Q: The target is a DUF1934 family protein: MSRKIELTIKSCQKYPDDGRVEEINSSTEGLIYRKNRLHYLVYNDYSAGLSGVRTTIKIDQACERVLIIRAKPYEYQQTFVNGKKEKGSYQTNYGRIKTAVLTEELKIDLRDKKGSILIDYKLYFNGQYTSRNNLLINWV

The starting nanobody, numbered sequentially along its chain, is: QVQLVESGGGLVQPRGSLRLSCAASGFTLSRYISSWYRQAPGKEREMVSTIWFSDGSTNYSDSVKGRFTISRDNAKNTVYLHMNSLKPEDTAVYYCNAVNPYINPWGQGTQVTVSS

Predicted starting complex, target first:
């Protein structure tokens, strides 16, 4: 059984070479449901240029793992596992770009009528450190 | 706010040259894969040129290779398209795009018209 939620997402990216912080914020309606002991958030992403593309966040609290999947045409897939480096990718018009993240802190708070996910991670391209990222997802 | 603004389009004679500019605000352009696209009337939008965020590697469509050059000025947070040996077939609205895992913004476009 799914439940309607109000979702807020705050993404902060800090780049080491110039110290600039980029912040991307969104707020939208979505759904939460439970399947096979996992929680799923489903929403449309209206961040710049994504045009409401469907996004799913798969939450495995027991394994301290979160998977974010964005659908066509702006495909993105990234797994976050507390304390581990995980491969991901995102789609561009000239090809699929492979990434990796090292998750340094992952906090999942699932409550009856609200919840949050905090992910603090390092982003890598071709083995090179690119940015330190903080992702905060809240819903009610 | 995240924004891309193209400028530098106009009317030009065949074999002429133009430089298009795409200024970014709200984000650091050199951290993104930046591209120029164009769309002629009645046609699908097509990639023209791309510049990579890490090493600045560039790619060009076959139709513009050898005539167009993409470059980036990090101090001005701007990507350029230097167009030489222009042909009537290059007539289109030119769009700037930047992409990373989280966003994929587009500019509003700038018209380039090459007279026949």

A: Every structure here, and every gain, loss or lack of change, is computed rather than measured.

Q: What does R31H do in the binder's CDR1?

A: It is predicted to be advantageous. Arginine lies against target Y15 and forms salt bridges with target D17 and D18. Histidine keeps the Y15 contact, hydrogen bonds to D18 and meets target R20, as binder T28 now does too. A compact, largely neutral ring may sit more comfortably beside that arginine. This variant becomes the running best.

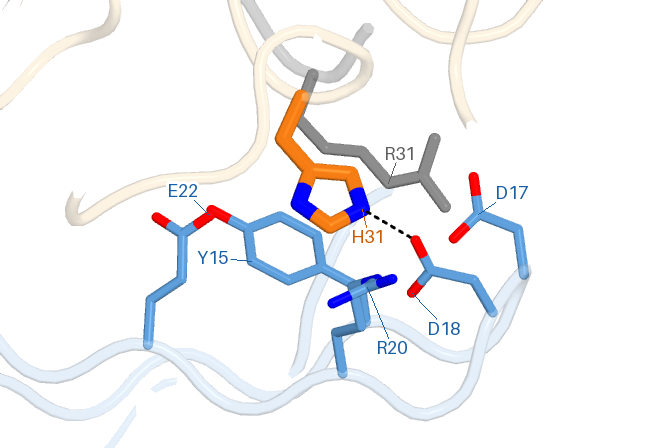
R31H is shown with the old side chain in gray, the new one in orange, and target Y15, D17, D18 and R20 in blue. Only one of the repeated predictions is pictured each time, with dashes for its possible hydrogen bonds; the discussion ignores those that don't recur across predictions.

Q: What about F27K/V99I/P101F, across CDR1 and CDR3?

A: The combination is predicted to be severely damaging. Beforehand, binder F27 grazes target E22, V99 rests on target T92, and P101 fits against target Y76 and Y90 while its backbone bonds to target R70. The variant cannot be placed reliably on the target, so its contacts are unknown and no single mutation can be blamed.

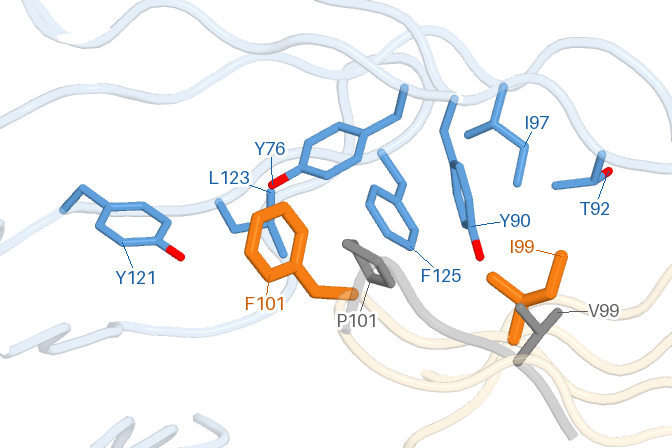
V99I/P101F is shown with target Y76, Y90 and T92.

Q: How does H31N/D55T/V99A fare, with one mutation in each CDR?

A: It is predicted to be very damaging. Binder N31 touches and hydrogen bonds to target Y15 but lacks histidine's contacts with target D18 and R20. Binder A99 still meets target T92, T55 brushes target Q128, and M47 gains target Y94. The smaller side chains at 31 and 99 may fill the interface less well, though neither change is isolated.

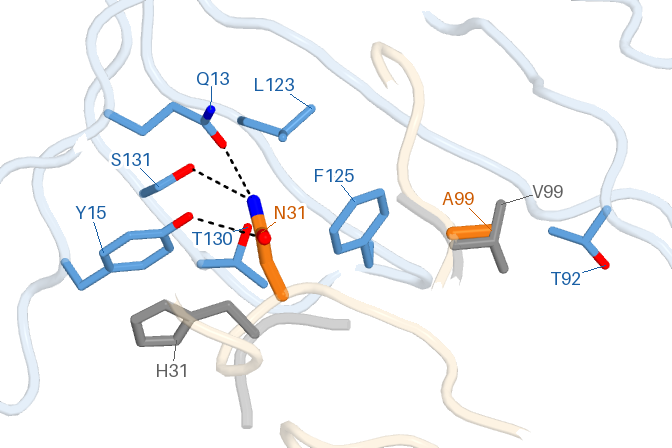
H31N/V99A is shown with target Y15, T92 and F125.

Q: And H31N/P105T, which reaches the end of CDR3?

A: The prediction is strongly damaging. In the running best, binder H31 engages target Y15, D18 and R20, while P105 only skims target A48 and G49. No trustworthy arrangement emerges for the variant, so contacts cannot explain the loss.

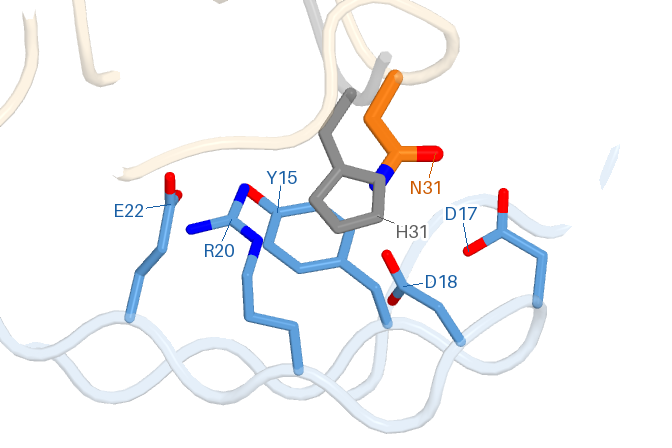
H31N is shown with target Y15, D18 and R20.

Q: What happens with H31R/T50W/I103W?

A: This set is also predicted to be severely damaging. It restores the starting arginine and puts tryptophans where binder T50, in CDR2, meets target Y94 and binder I103, in CDR3, meets target I24 and A48. The large rings might crowd those sites, but without a dependable model of the complex that is conjecture.

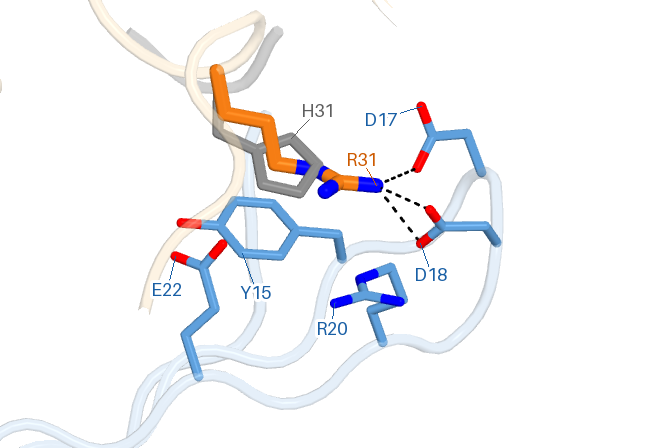
H31R is shown with target Y15, D17, D18 and R20.

Q: What does T50L/P101R/Y102F do?

A: It is predicted to be advantageous, and joins R31H in the running best. Binder R101 keeps proline's contacts with target R70, Y76 and Y90, reaches target L123, and takes over the hydrogen bonds to target Y121 and N133 from binder Y102. Lacking the hydroxyl, F102 lies against target S11 and Q13. Binder L50 offers target Y94 a more hydrophobic partner. Elsewhere, target R20 loses binder H31 but gains a backbone hydrogen bond with framework N74. The two CDR3 mutations look complementary, although the credit belongs to all three together.

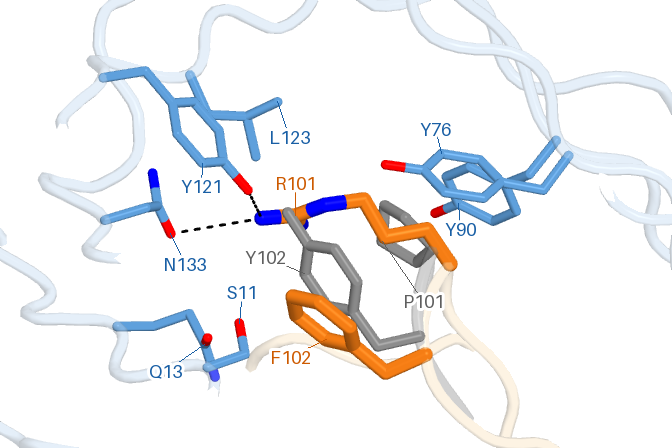
P101R/Y102F is shown with target Q13, Y76, Y90, Y121 and N133.

Q: How about I103R alone?

A: It is predicted to be damaging. Arginine keeps target I24 and adds a salt bridge to target E22, but gives up target A48. Binder F27 also loses target E22, and the hydrogen bonds from binder N74 to target R20 and binder R101 to target N133 disappear. The new charge pair apparently cannot make up for disturbing a nonpolar fit and its surroundings.

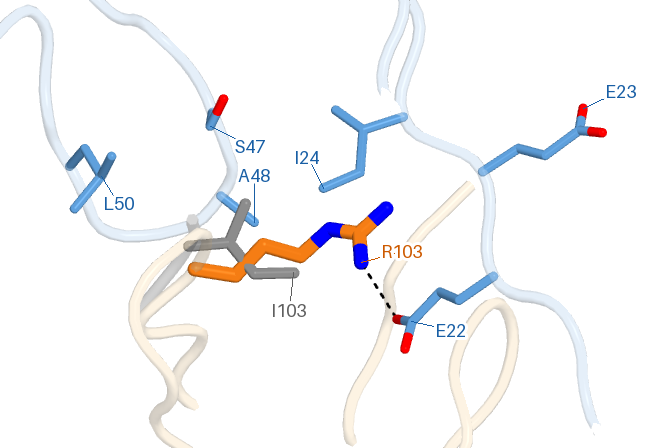
I103R is shown with target E22, I24 and A48.

Q: What comes of G26F/H31R/V99I?

A: A damaging effect is predicted. Binder G26 lightly touches target E23 and I24, whereas phenylalanine finds no stable partner. Binder R31 recovers its salt bridges to target D17 and D18, and I99 stays on target T92. In the framework, V2 loses target A48 and N74 loses target R20. Those losses may contribute, but cannot be traced to one mutation.

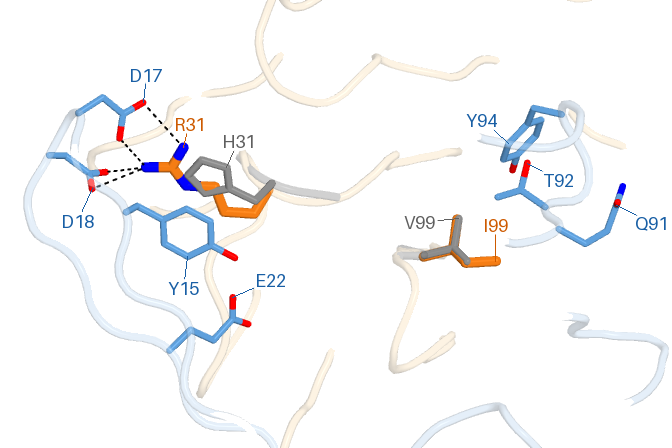
H31R/V99I is shown with target Y15, D17, D18 and T92.

Q: And T28S/F53P/R101P, spanning all three CDRs?

A: This variant is predicted to be tolerated, with essentially no change, so the running best stands. Binder S28 hydrogen bonds to target R20 instead of resting against it, and P53 nearly lets go of target F125. Binder P101 retains target R70, Y76 and Y90 but lacks arginine's further reach. Some CDR1 packing is lost too. New contacts from binder H31 to target D17, and from binder Y37 and M47 to target Y94, may compensate.

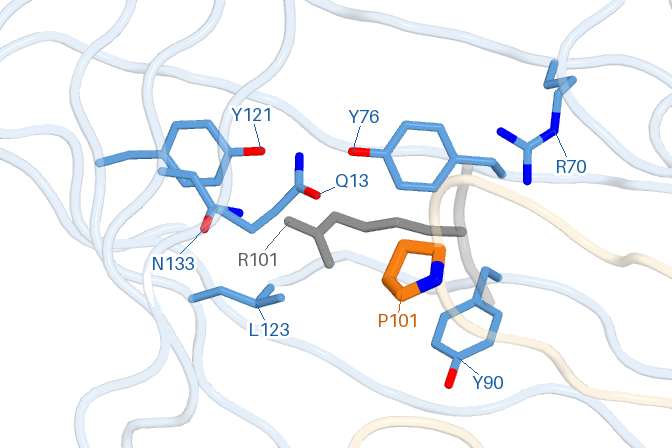
R101P is shown with target R70, Y76, Y90, Y121 and N133.

Q: What does R101N do by itself?

A: It is predicted to be highly damaging. Asparagine keeps target R70, Y76 and Y90 but loses target L123, Y121 and N133. Binder F27 and Y32 also stop packing against target E22. Proline lacks arginine's reach as well, so length is unlikely to be the whole explanation. A short polar amide may suit these tyrosines less than proline's ring or arginine's hydrocarbon stem.

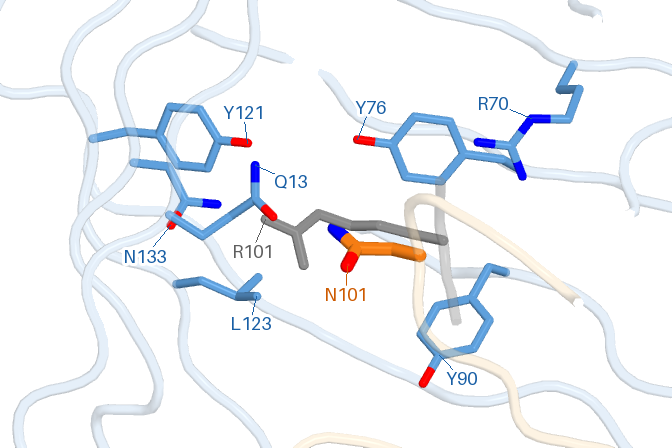
R101N is shown with target Y76, Y90, Y121, L123 and N133.

Q: How does P105S fare?

A: This single mutation is predicted to be severely damaging. Proline's light touch on target A48 and G49 vanishes, neighboring binder N104 loses target G49, and binder F27 and N74 lose target E22 and R20, respectively. Since proline makes so little contact, its likely role is to hold the end of CDR3 in shape.

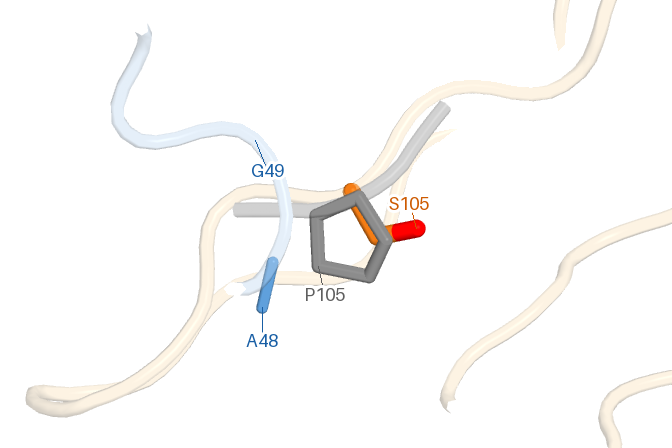
P105S is shown with target A48 and G49.

Q: What about T28I/S54L, in CDR1 and CDR2?

A: The pair is predicted to be advantageous and is carried into the running best. Binder I28 keeps threonine's contact with target R20 and backbone bond to target E22, and adds target Y15. Binder S54 lay against target F125, whereas L54 meets target T130. Binder F53 gains target I97, while H31 loses its bond to target D18. Added nonpolar packing plausibly explains the gain, though the two mutations are not separated.

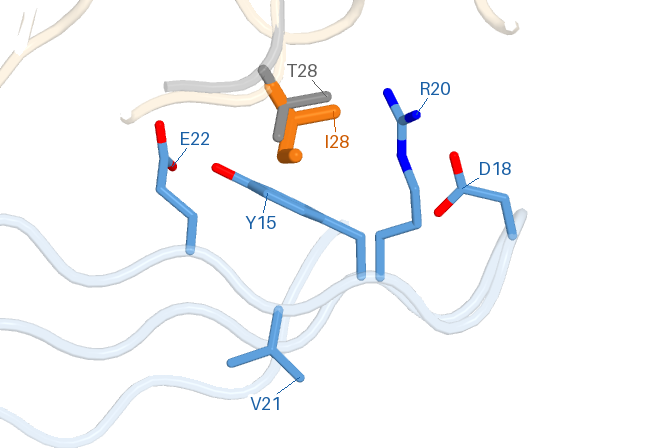
T28I is shown with target Y15, R20 and E22.

Q: What is the effect of N100Q in CDR3?

A: It is predicted to be very damaging. Asparagine just grazes target Y90, and glutamine adds only faint contacts with target L123 and F125. The binder shifts, gaining some contacts but separating its V2 from target A48 and its I33 and S35 from target Y94. One extra methylene seems enough to change how the loop seats.

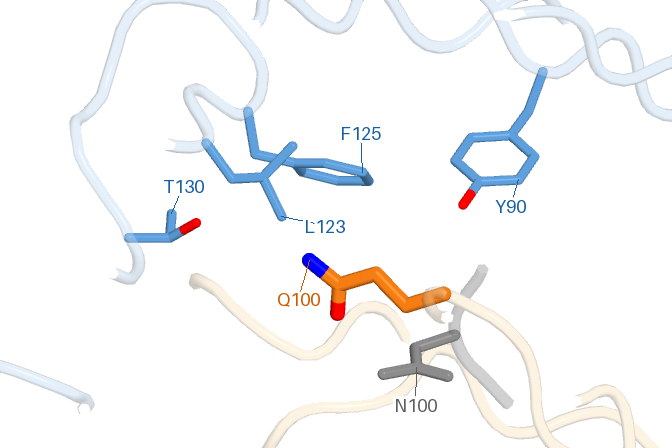
N100Q is shown with target Y90, L123 and F125.

Q: And V99L/P105H in the same loop?

A: A large damaging effect is predicted. Binder L99 still meets target T92, H105 rests more fully on target A48, and N104 gains a hydrogen bond to target Y74. However, binder V2, I28 and I33 lose target A48, Y15 and I97, respectively. Losing proline's rigidity would fit the P105S result, though leucine may contribute.

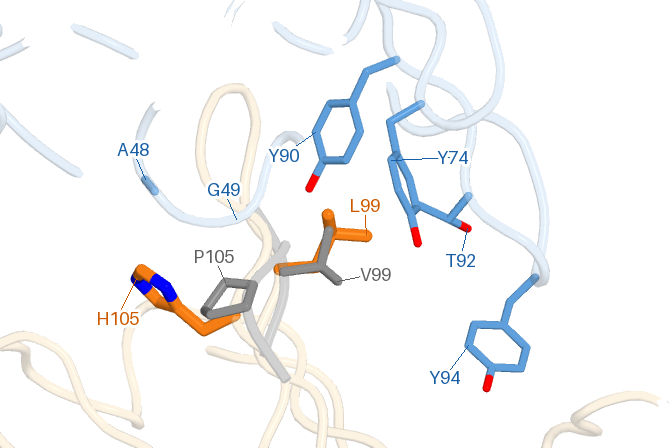
V99L/P105H is shown with target A48, G49 and T92.

Q: What does V99G/R101N do?

A: It is predicted to be strongly damaging. Glycine trades valine's packing on target T92 for a backbone bond to target Y90. Binder N101 keeps target R70, Y76 and Y121 but loses target Y90, L123 and N133, and the binder moves on the target. R101N is already damaging alone, so glycine's share is uncertain.

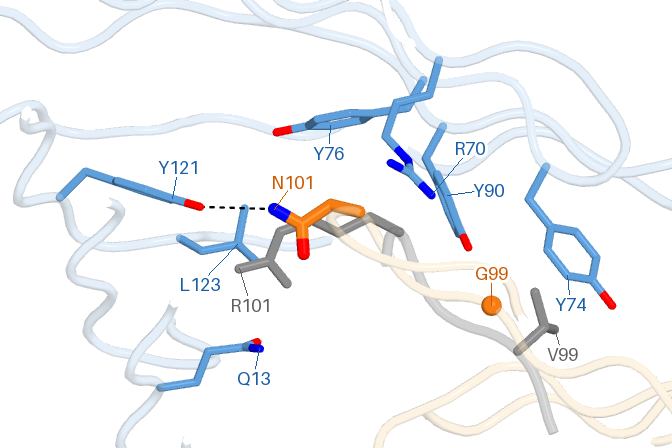
V99G/R101N is shown with target R70, Y76, Y90 and Y121.

Q: Which design is best overall?

A: The one carrying T28I/R31H/T50L/S54L/P101R/Y102F. It is predicted to bind far better than the start, with a confidently modelled interface: QVQLVESGGGLVQPRGSLRLSCAASGFILSHYISSWYRQAPGKEREMVSLIWFLDGSTNYSDSVKGRFTISRDNAKNTVYLHMNSLKPEDTAVYYCNAVNRFINPWGQGTQVTVSS

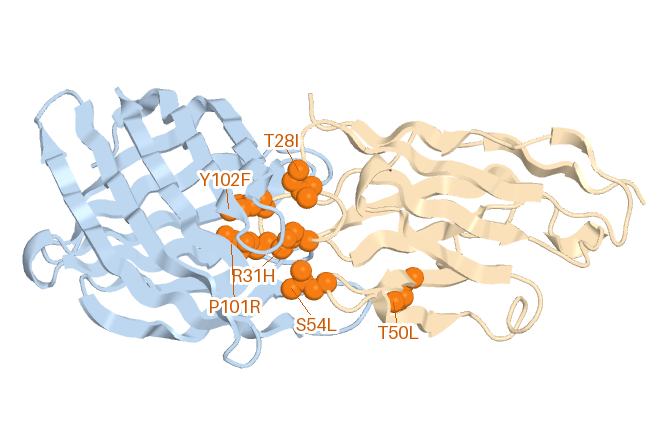
The final complex is shown with the target in pale blue, the binder in pale orange, and side chains that differ from the start as orange spheres.

Q: What does this target want from a binder?

A: The predictions favor a CDR3 anchored by backbone hydrogen bonds from binder 101 to target R70 and from binder N104 to target A48. Arginine suits 101, packing against target Y76, Y90 and L123 while reaching target Y121 and N133, with binder F102 beside it. Proline at 101 is tolerated in one combination. Binder I103 supplies a nonpolar partner for target I24 and A48.

Around that loop, they favor binder I28 and H31 against target Y15, and hydrophobic side chains at binder 33, 50 and 52 to 54 along target Y94, I97, F125 and T130. Most of these are supported only by contacts or grouped mutations.

They also favor keeping binder N100 and P105, although both hardly touch the target. Retaining binder V99 is prudent, though its replacements all come with other mutations. They disfavor asparagine at 101 and arginine at 31 or 103, even where that arginine offers a salt bridge.